# Side-chain swaps in a minibinder against TusA

The target is the sulfur carrier protein TusA from Gammaproteobacteria.

Target sequence: MVDSADSLPSCHAELDTTGLYCPEPIMLMHNKVRDMQAGEVLKVIASDPATTRDVPKFCGFLGHDLLHQCEQEGHYLYFIRLGHS

Starting binder sequence: HLSKRERRLRRLYRRILKVVRELFGGNPKASEKEMIGFAYAMALAAVETLELNPGASEEAELQRPERNVRIYAEAGDLILFKWFAKQGLEFMQ

Predicted complex (target, then binder):
Amino acid sequence: MVDSADSLPSCHAELDTTGLYCPEPIMLMHNKVRDMQAGEVLKVIASDPATTRDVPKFCGFLGHDLLHQCEQEGHYLYFIRLGHS
Amino acid sequence: HLSKRERRLRRLYRRILKVVRELFGGNPKASEKEMIGFAYAMALAAVETLELNPGASEEAELQRPERNVRIYAEAGDLILFKWFAKQGLEFMQ
Repeated sequence: MVDSADSLPSCHAELDTTGLYCPEPIMLMHNKVRDMQAGEVLKVIASDPATTRDVPKFCGFLGHDLLHQCEQEGHYLYFIRLGHS
Repeated sequence: HLSKRERRLRRLYRRILKVVRELFGGNPKASEKEMIGFAYAMALAAVETLELNPGASEEAELQRPERNVRIYAEAGDLILFKWFAKQGLEFMQ
């Protein structure tokens, strides 16, 4: 059971995609991970409900780990640990 | 009889596919099947966005995927193109 913001994973970078709609959040994630290293954690903030479908599938496709997914203040949060490419 | 949603989806799909063919049609790494799947995925995303924003116009929303298709084509990064193409083909089944 995930209860509070204080239990959220720490992260190495954040990416704010609020106000954007598919495919734009996925486009920005893909570009952002280019600047990061394997093992690092990216926090993604989104408002498009399509990300609840797309982010887990995208992580699986590229071998990233979706460590945690939750909702906070009307936004969707995703904590993604980068796998090796 | 097609629903309003299905008619909108087909209309957007035809418009987006035309742009996809113009920008990717000469690329040997982009198959016709992939261009179809990609355009369908973008059209479905546009329909979903219009459903979330009932005051928005189809023409205004169409500009967003057309701009995005151009960015994918100019970047030369086919990873996202192929991923969305796969999603679109699965949605069509």

All structures and outcomes here come from computational prediction, and none is measured in an assay.

## 1. W83F

For the binder in complex with the target, W83F is predicted to enhance affinity greatly. On helix 4, W83 lies against target I26, D54, K57, F58 and F61. F83 keeps the last three, and binder F91 gains contact with target R53. The smaller ring may fit this largely aromatic patch more comfortably. This variant becomes the incumbent.

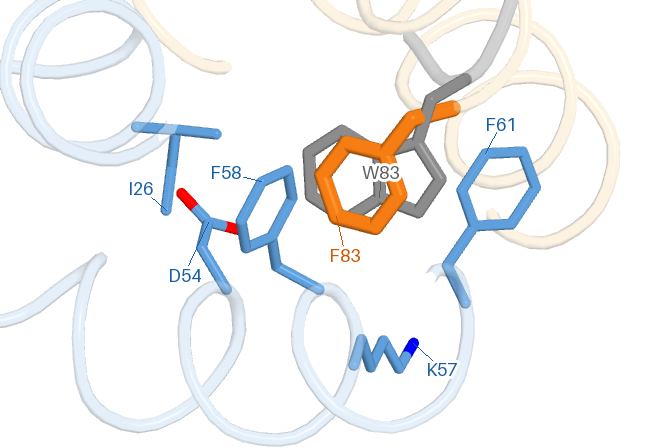
W83F beside target I26, D54, K57, F58 and F61, with the old side chain gray, the new one orange and target residues blue. These views use one predicted model apiece and draw its polar contacts as dashes; the discussion ignores those that don't recur across predictions.

## 2. E66L/F91L

Against the incumbent, E66L/F91L likely wins on predicted binding. Position 66 on helix 3 has no stable target contact with either side chain, and the swap at 91 on helix 4 gives up packing against target R53. The contacts do not explain the gain, and neither swap can be credited alone. Both are carried forward.

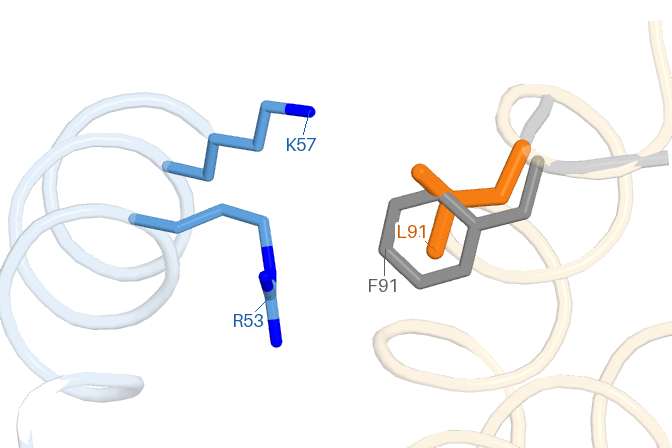
F91L with target R53 and K57.

## 3. T49S/L52K

For binding to the target, T49S/L52K is predicted to be strongly detrimental. Both helix 2 positions still touch target Y21, but K52 trades packing against target P49 for a salt bridge to target D48. Binder N53 loses its hydrogen bond to Y21, and binder R64 its packing there. A less hydrophobic setting for this ring may be responsible. The incumbent stands.

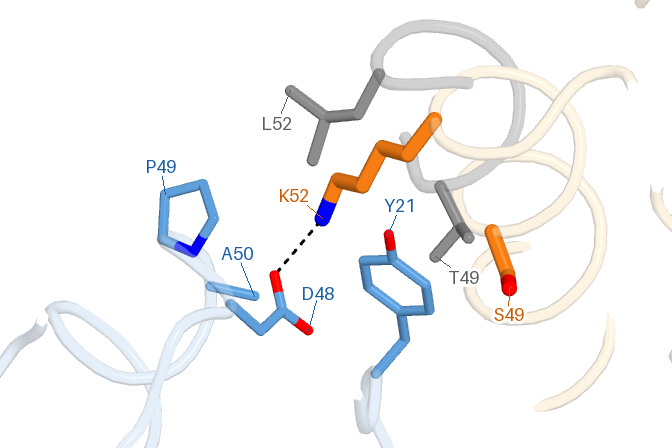
T49S and L52K with target Y21, D48, P49 and A50.

## 4. M42F

M42F, on binder helix 2, has a neutral influence on modelled binding. The ring keeps contact with target P23 and reaches target M27. Other contacts form too, but binder R64 loses its hydrogen bonds to the backbone of target Y21 and C22. Gains and losses may cancel, and M42 stays.

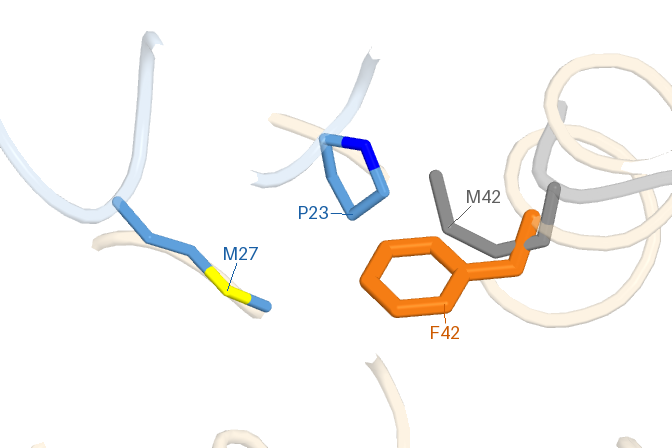
M42F with target P23 and M27.

## 5. I79E

The I79E variant is predicted to reduce affinity. On helix 4, both side chains rest against target H30 and L62. With the partners unchanged, the likely cost is partly burying a carboxylate beside a leucine, with no salt bridge in return. I79 is retained.

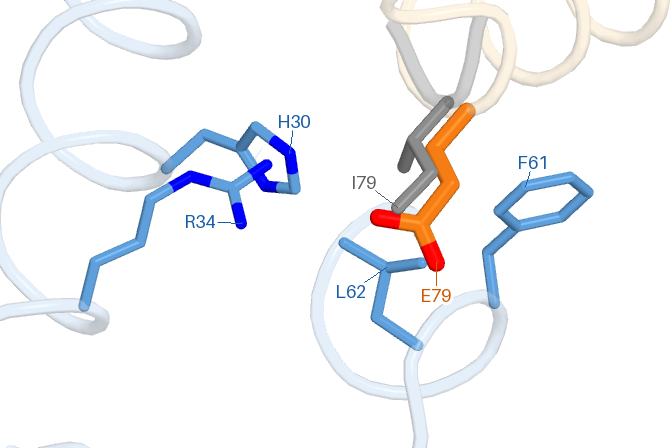
I79E with target H30, R34, F61 and L62.

## 6. E90Q

Against the incumbent, E90Q likely ties on computed binding. E90 on helix 4 forms a salt bridge with target K57, which the neutral amide only grazes, while binder Y72 gains contact with target H30. The charge pair appears dispensable, but the swap brings no advantage and is dropped.

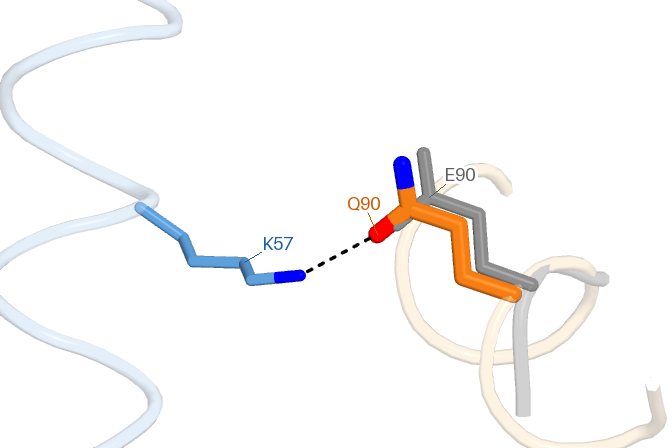
E90Q with target K57.

## 7. L80S/Q87M

For modelled binding, L80S/Q87M is highly detrimental. On helix 4, L80 nestles among target M27, H30 and F58, whereas serine scarcely reaches the first two. M87 spreads over target R53, D54, K57 and F61 but lacks the glutamine's hydrogen bond to D54. Emptying the leucine's hydrophobic site is a plausible cause, although the pair does not isolate it. Neither swap is kept.

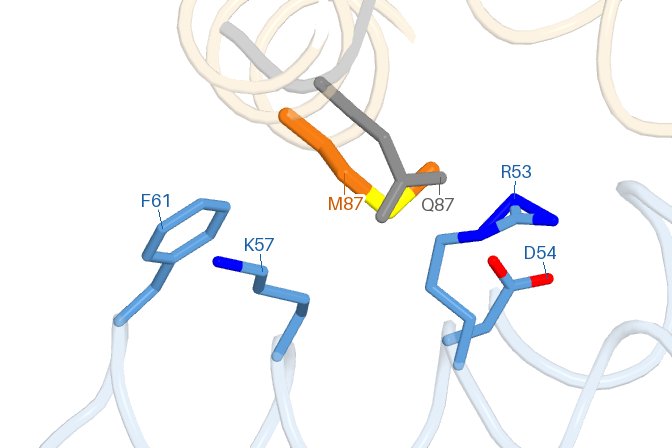
Q87M with target R53, D54, K57 and F61.

## 8. D77T

D77T, in the binder loop before helix 4, disfavors predicted binding. D77 makes a hydrogen bond to target H30 and a salt bridge to target R34, while threonine holds no lasting contact. Removing a negative charge from beside these residues may account for the decline. The incumbent is unchanged.

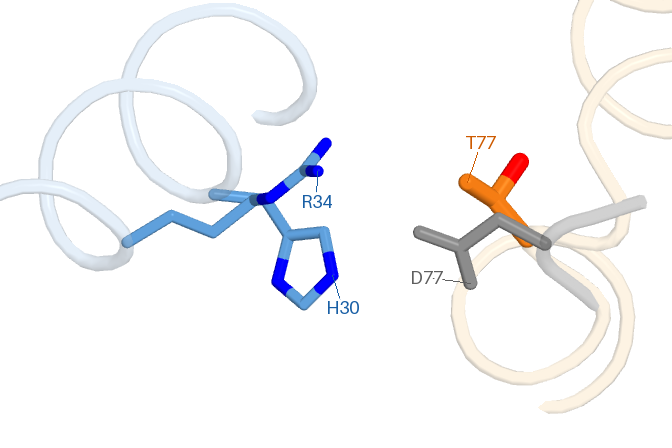
D77T with target H30 and R34.

## 9. D77Y

In the modelled complex, D77Y is an affinity-reducing change. Tyrosine lies against target M27, H30 and N31 and hydrogen bonds to N31, but the salt bridge to target R34 disappears and binder I79 leaves H30. As with threonine, an uncharged side chain seems a poor substitute here, even with added packing. D77 stays.

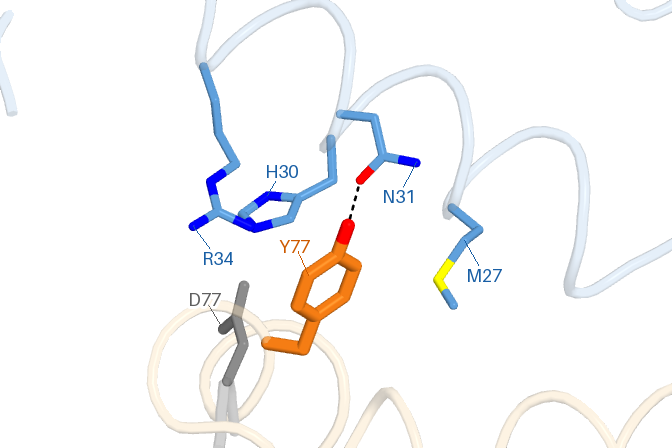
D77Y with target M27, H30, N31 and R34.

## 10. M42I/T49F

Against the incumbent, M42I/T49F likely loses on predicted binding by a wide margin. The two positions still meet target P23 and Y21, respectively. However, binder E48 loses its salt bridge to target R53, binder L52 its packing against target P49, and binder N53 its hydrogen bond to Y21. The new shapes may unseat helix 2, though neither swap is tested alone. Both are discarded.

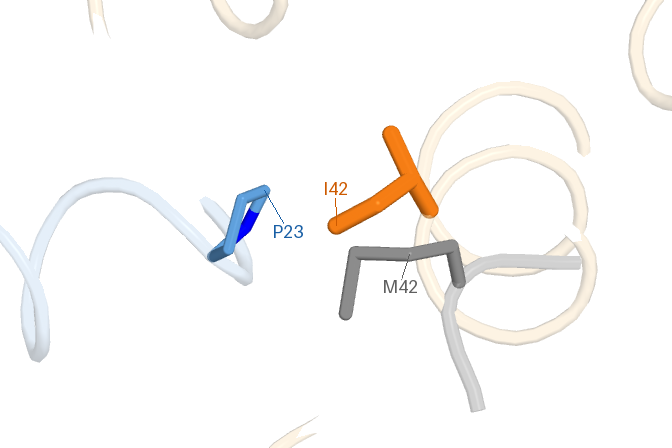
M42I with target P23.

## 11. L52F

For binding to the target, L52F is expected to be detrimental. Phenylalanine covers target Y21 and P49 as leucine does, yet hydrogen bonds vanish between binder R64 and the target backbone, and between binder Q87 and target D54. The larger, stiffer side chain may shift how the binder sits. L52 is retained.

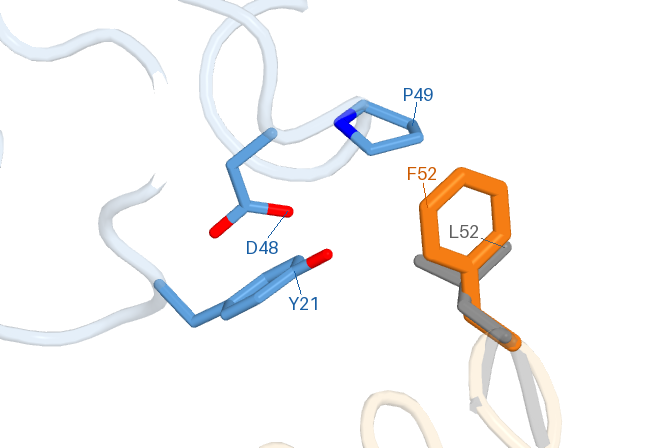
L52F with target Y21, D48 and P49.

## 12. L80K

L80K, on binder helix 4, strongly disfavors computed binding. The variant cannot be placed reliably on the target, so the lysine's contacts are unknown. Leucine sits against target M27, H30 and F58, where burying a charge would probably be costly. A need for nonpolar bulk would also fit the L80S/Q87M result. The incumbent holds.

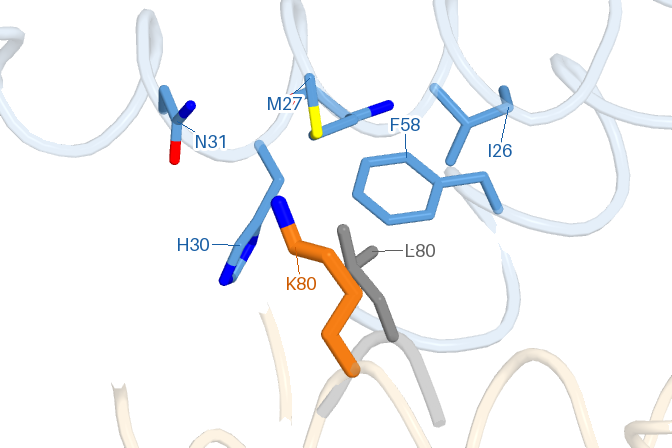
L80K overlaid on the incumbent's pose, with target I26, M27, H30, N31 and F58.

## 13. Y72I

The Y72I variant is predicted to enhance affinity. On helix 3, both side chains contact target M27. Binder N68 adds packing against target E24, while binder D77 loses its hydrogen bond to target H30. A compact aliphatic group may suit the methionine better and let the helix settle. This variant becomes the incumbent.

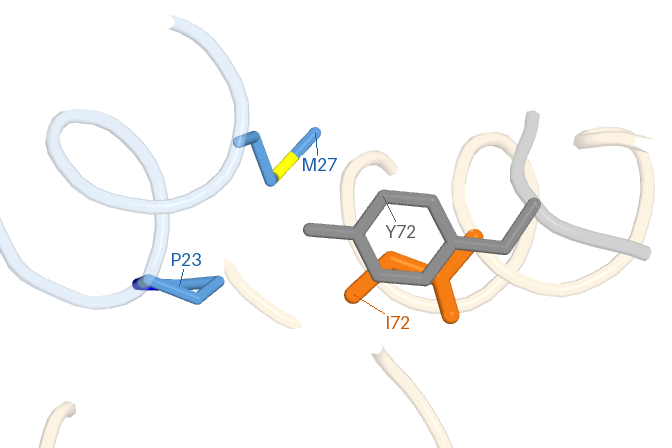
Y72I with target P23 and M27.

## 14. A45I

Against the new incumbent, A45I likely loses heavily on modelled binding. A45 on helix 2 touches target C22, and isoleucine extends to target P23. Further along the helix, binder T49 and L52 both leave target Y21, and L52 also leaves target P49. The branched side chain probably acts as a wedge where only a small one fits. A45 stays.

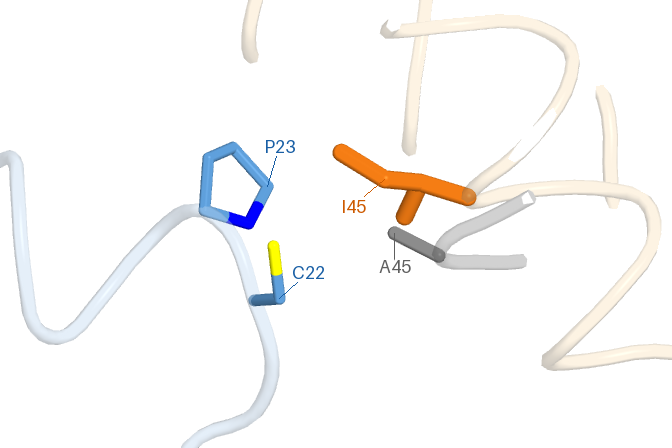
A45I with target C22 and P23.

## 15. L52A/R64N

For predicted binding, L52A/R64N is detrimental. Alanine keeps contact with target Y21 but falls short of target P49. On helix 3, R64 packs and forms a salt bridge with target E24, which the shorter, neutral asparagine only brushes. Either loss could contribute, and neither swap is adopted.

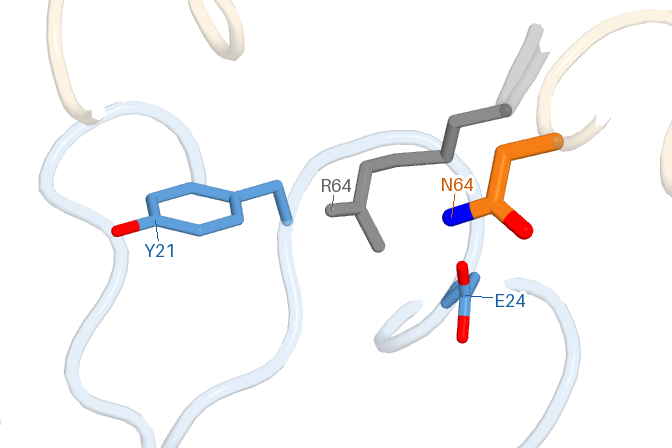
R64N with target Y21 and E24.

## 16. E48R/Q87V

Within the binding region, E48R/Q87V has a neutral influence on predicted binding. The charge reversal on helix 2 replaces a salt bridge to target R53 with one to target D48 and adds packing against target P49. V87 gives up the glutamine's hydrogen bond to target D54 and its contact with target K57. The swaps may each be tolerated or may offset one another. The incumbent remains.

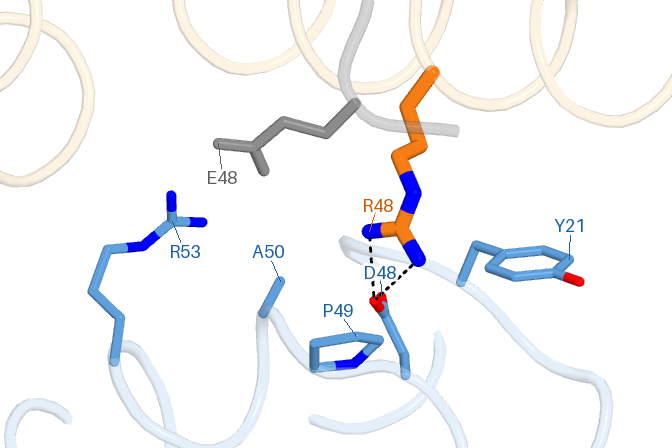
E48R with target Y21, D48, P49, A50 and R53.

## The best design and what TusA favors

The best design carries W83F/E66L/F91L/Y72I. Its predicted binding is far better than that of the start, and its interface is modelled with confidence.

Final binder sequence: HLSKRERRLRRLYRRILKVVRELFGGNPKASEKEMIGFAYAMALAAVETLELNPGASEEAELQRPLRNVRIIAEAGDLILFKFFAKQGLELMQ

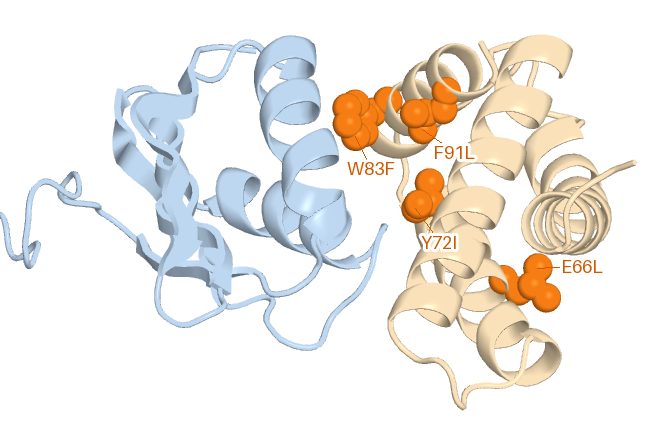
The final complex, with the target pale blue, the binder pale orange and side chains that differ from the start as orange spheres.

The predictions favor hydrophobic side chains of moderate size against the target's helices. Binder I72 meets target M27, I79 meets target H30 and L62, and L80 fills the site between target M27, H30 and F58. At binder position 83, phenylalanine suits target F58 and F61 better than tryptophan does. The charges tried at 79 and 80 are disfavored, especially lysine at 80.

Against target Y21, C22 and P23, the predictions favor keeping binder helix 2 closely fitted, with a small A45, an aliphatic L52 and probably T49, which is changed only in paired swaps. Added bulk at 45 or 52 is best avoided, whereas position 42 tolerates a ring.

Among polar positions, the predictions favor aspartate at binder position 77, although it has no stable contact in the final model. They also tentatively support keeping binder R64, which joins R67 and N68 around target E24. The salt bridges made by binder E90 and perhaps E48 appear more replaceable. Overall, a side chain that fits without displacing its neighbors tends to fare better in these models than one that simply touches more of the target.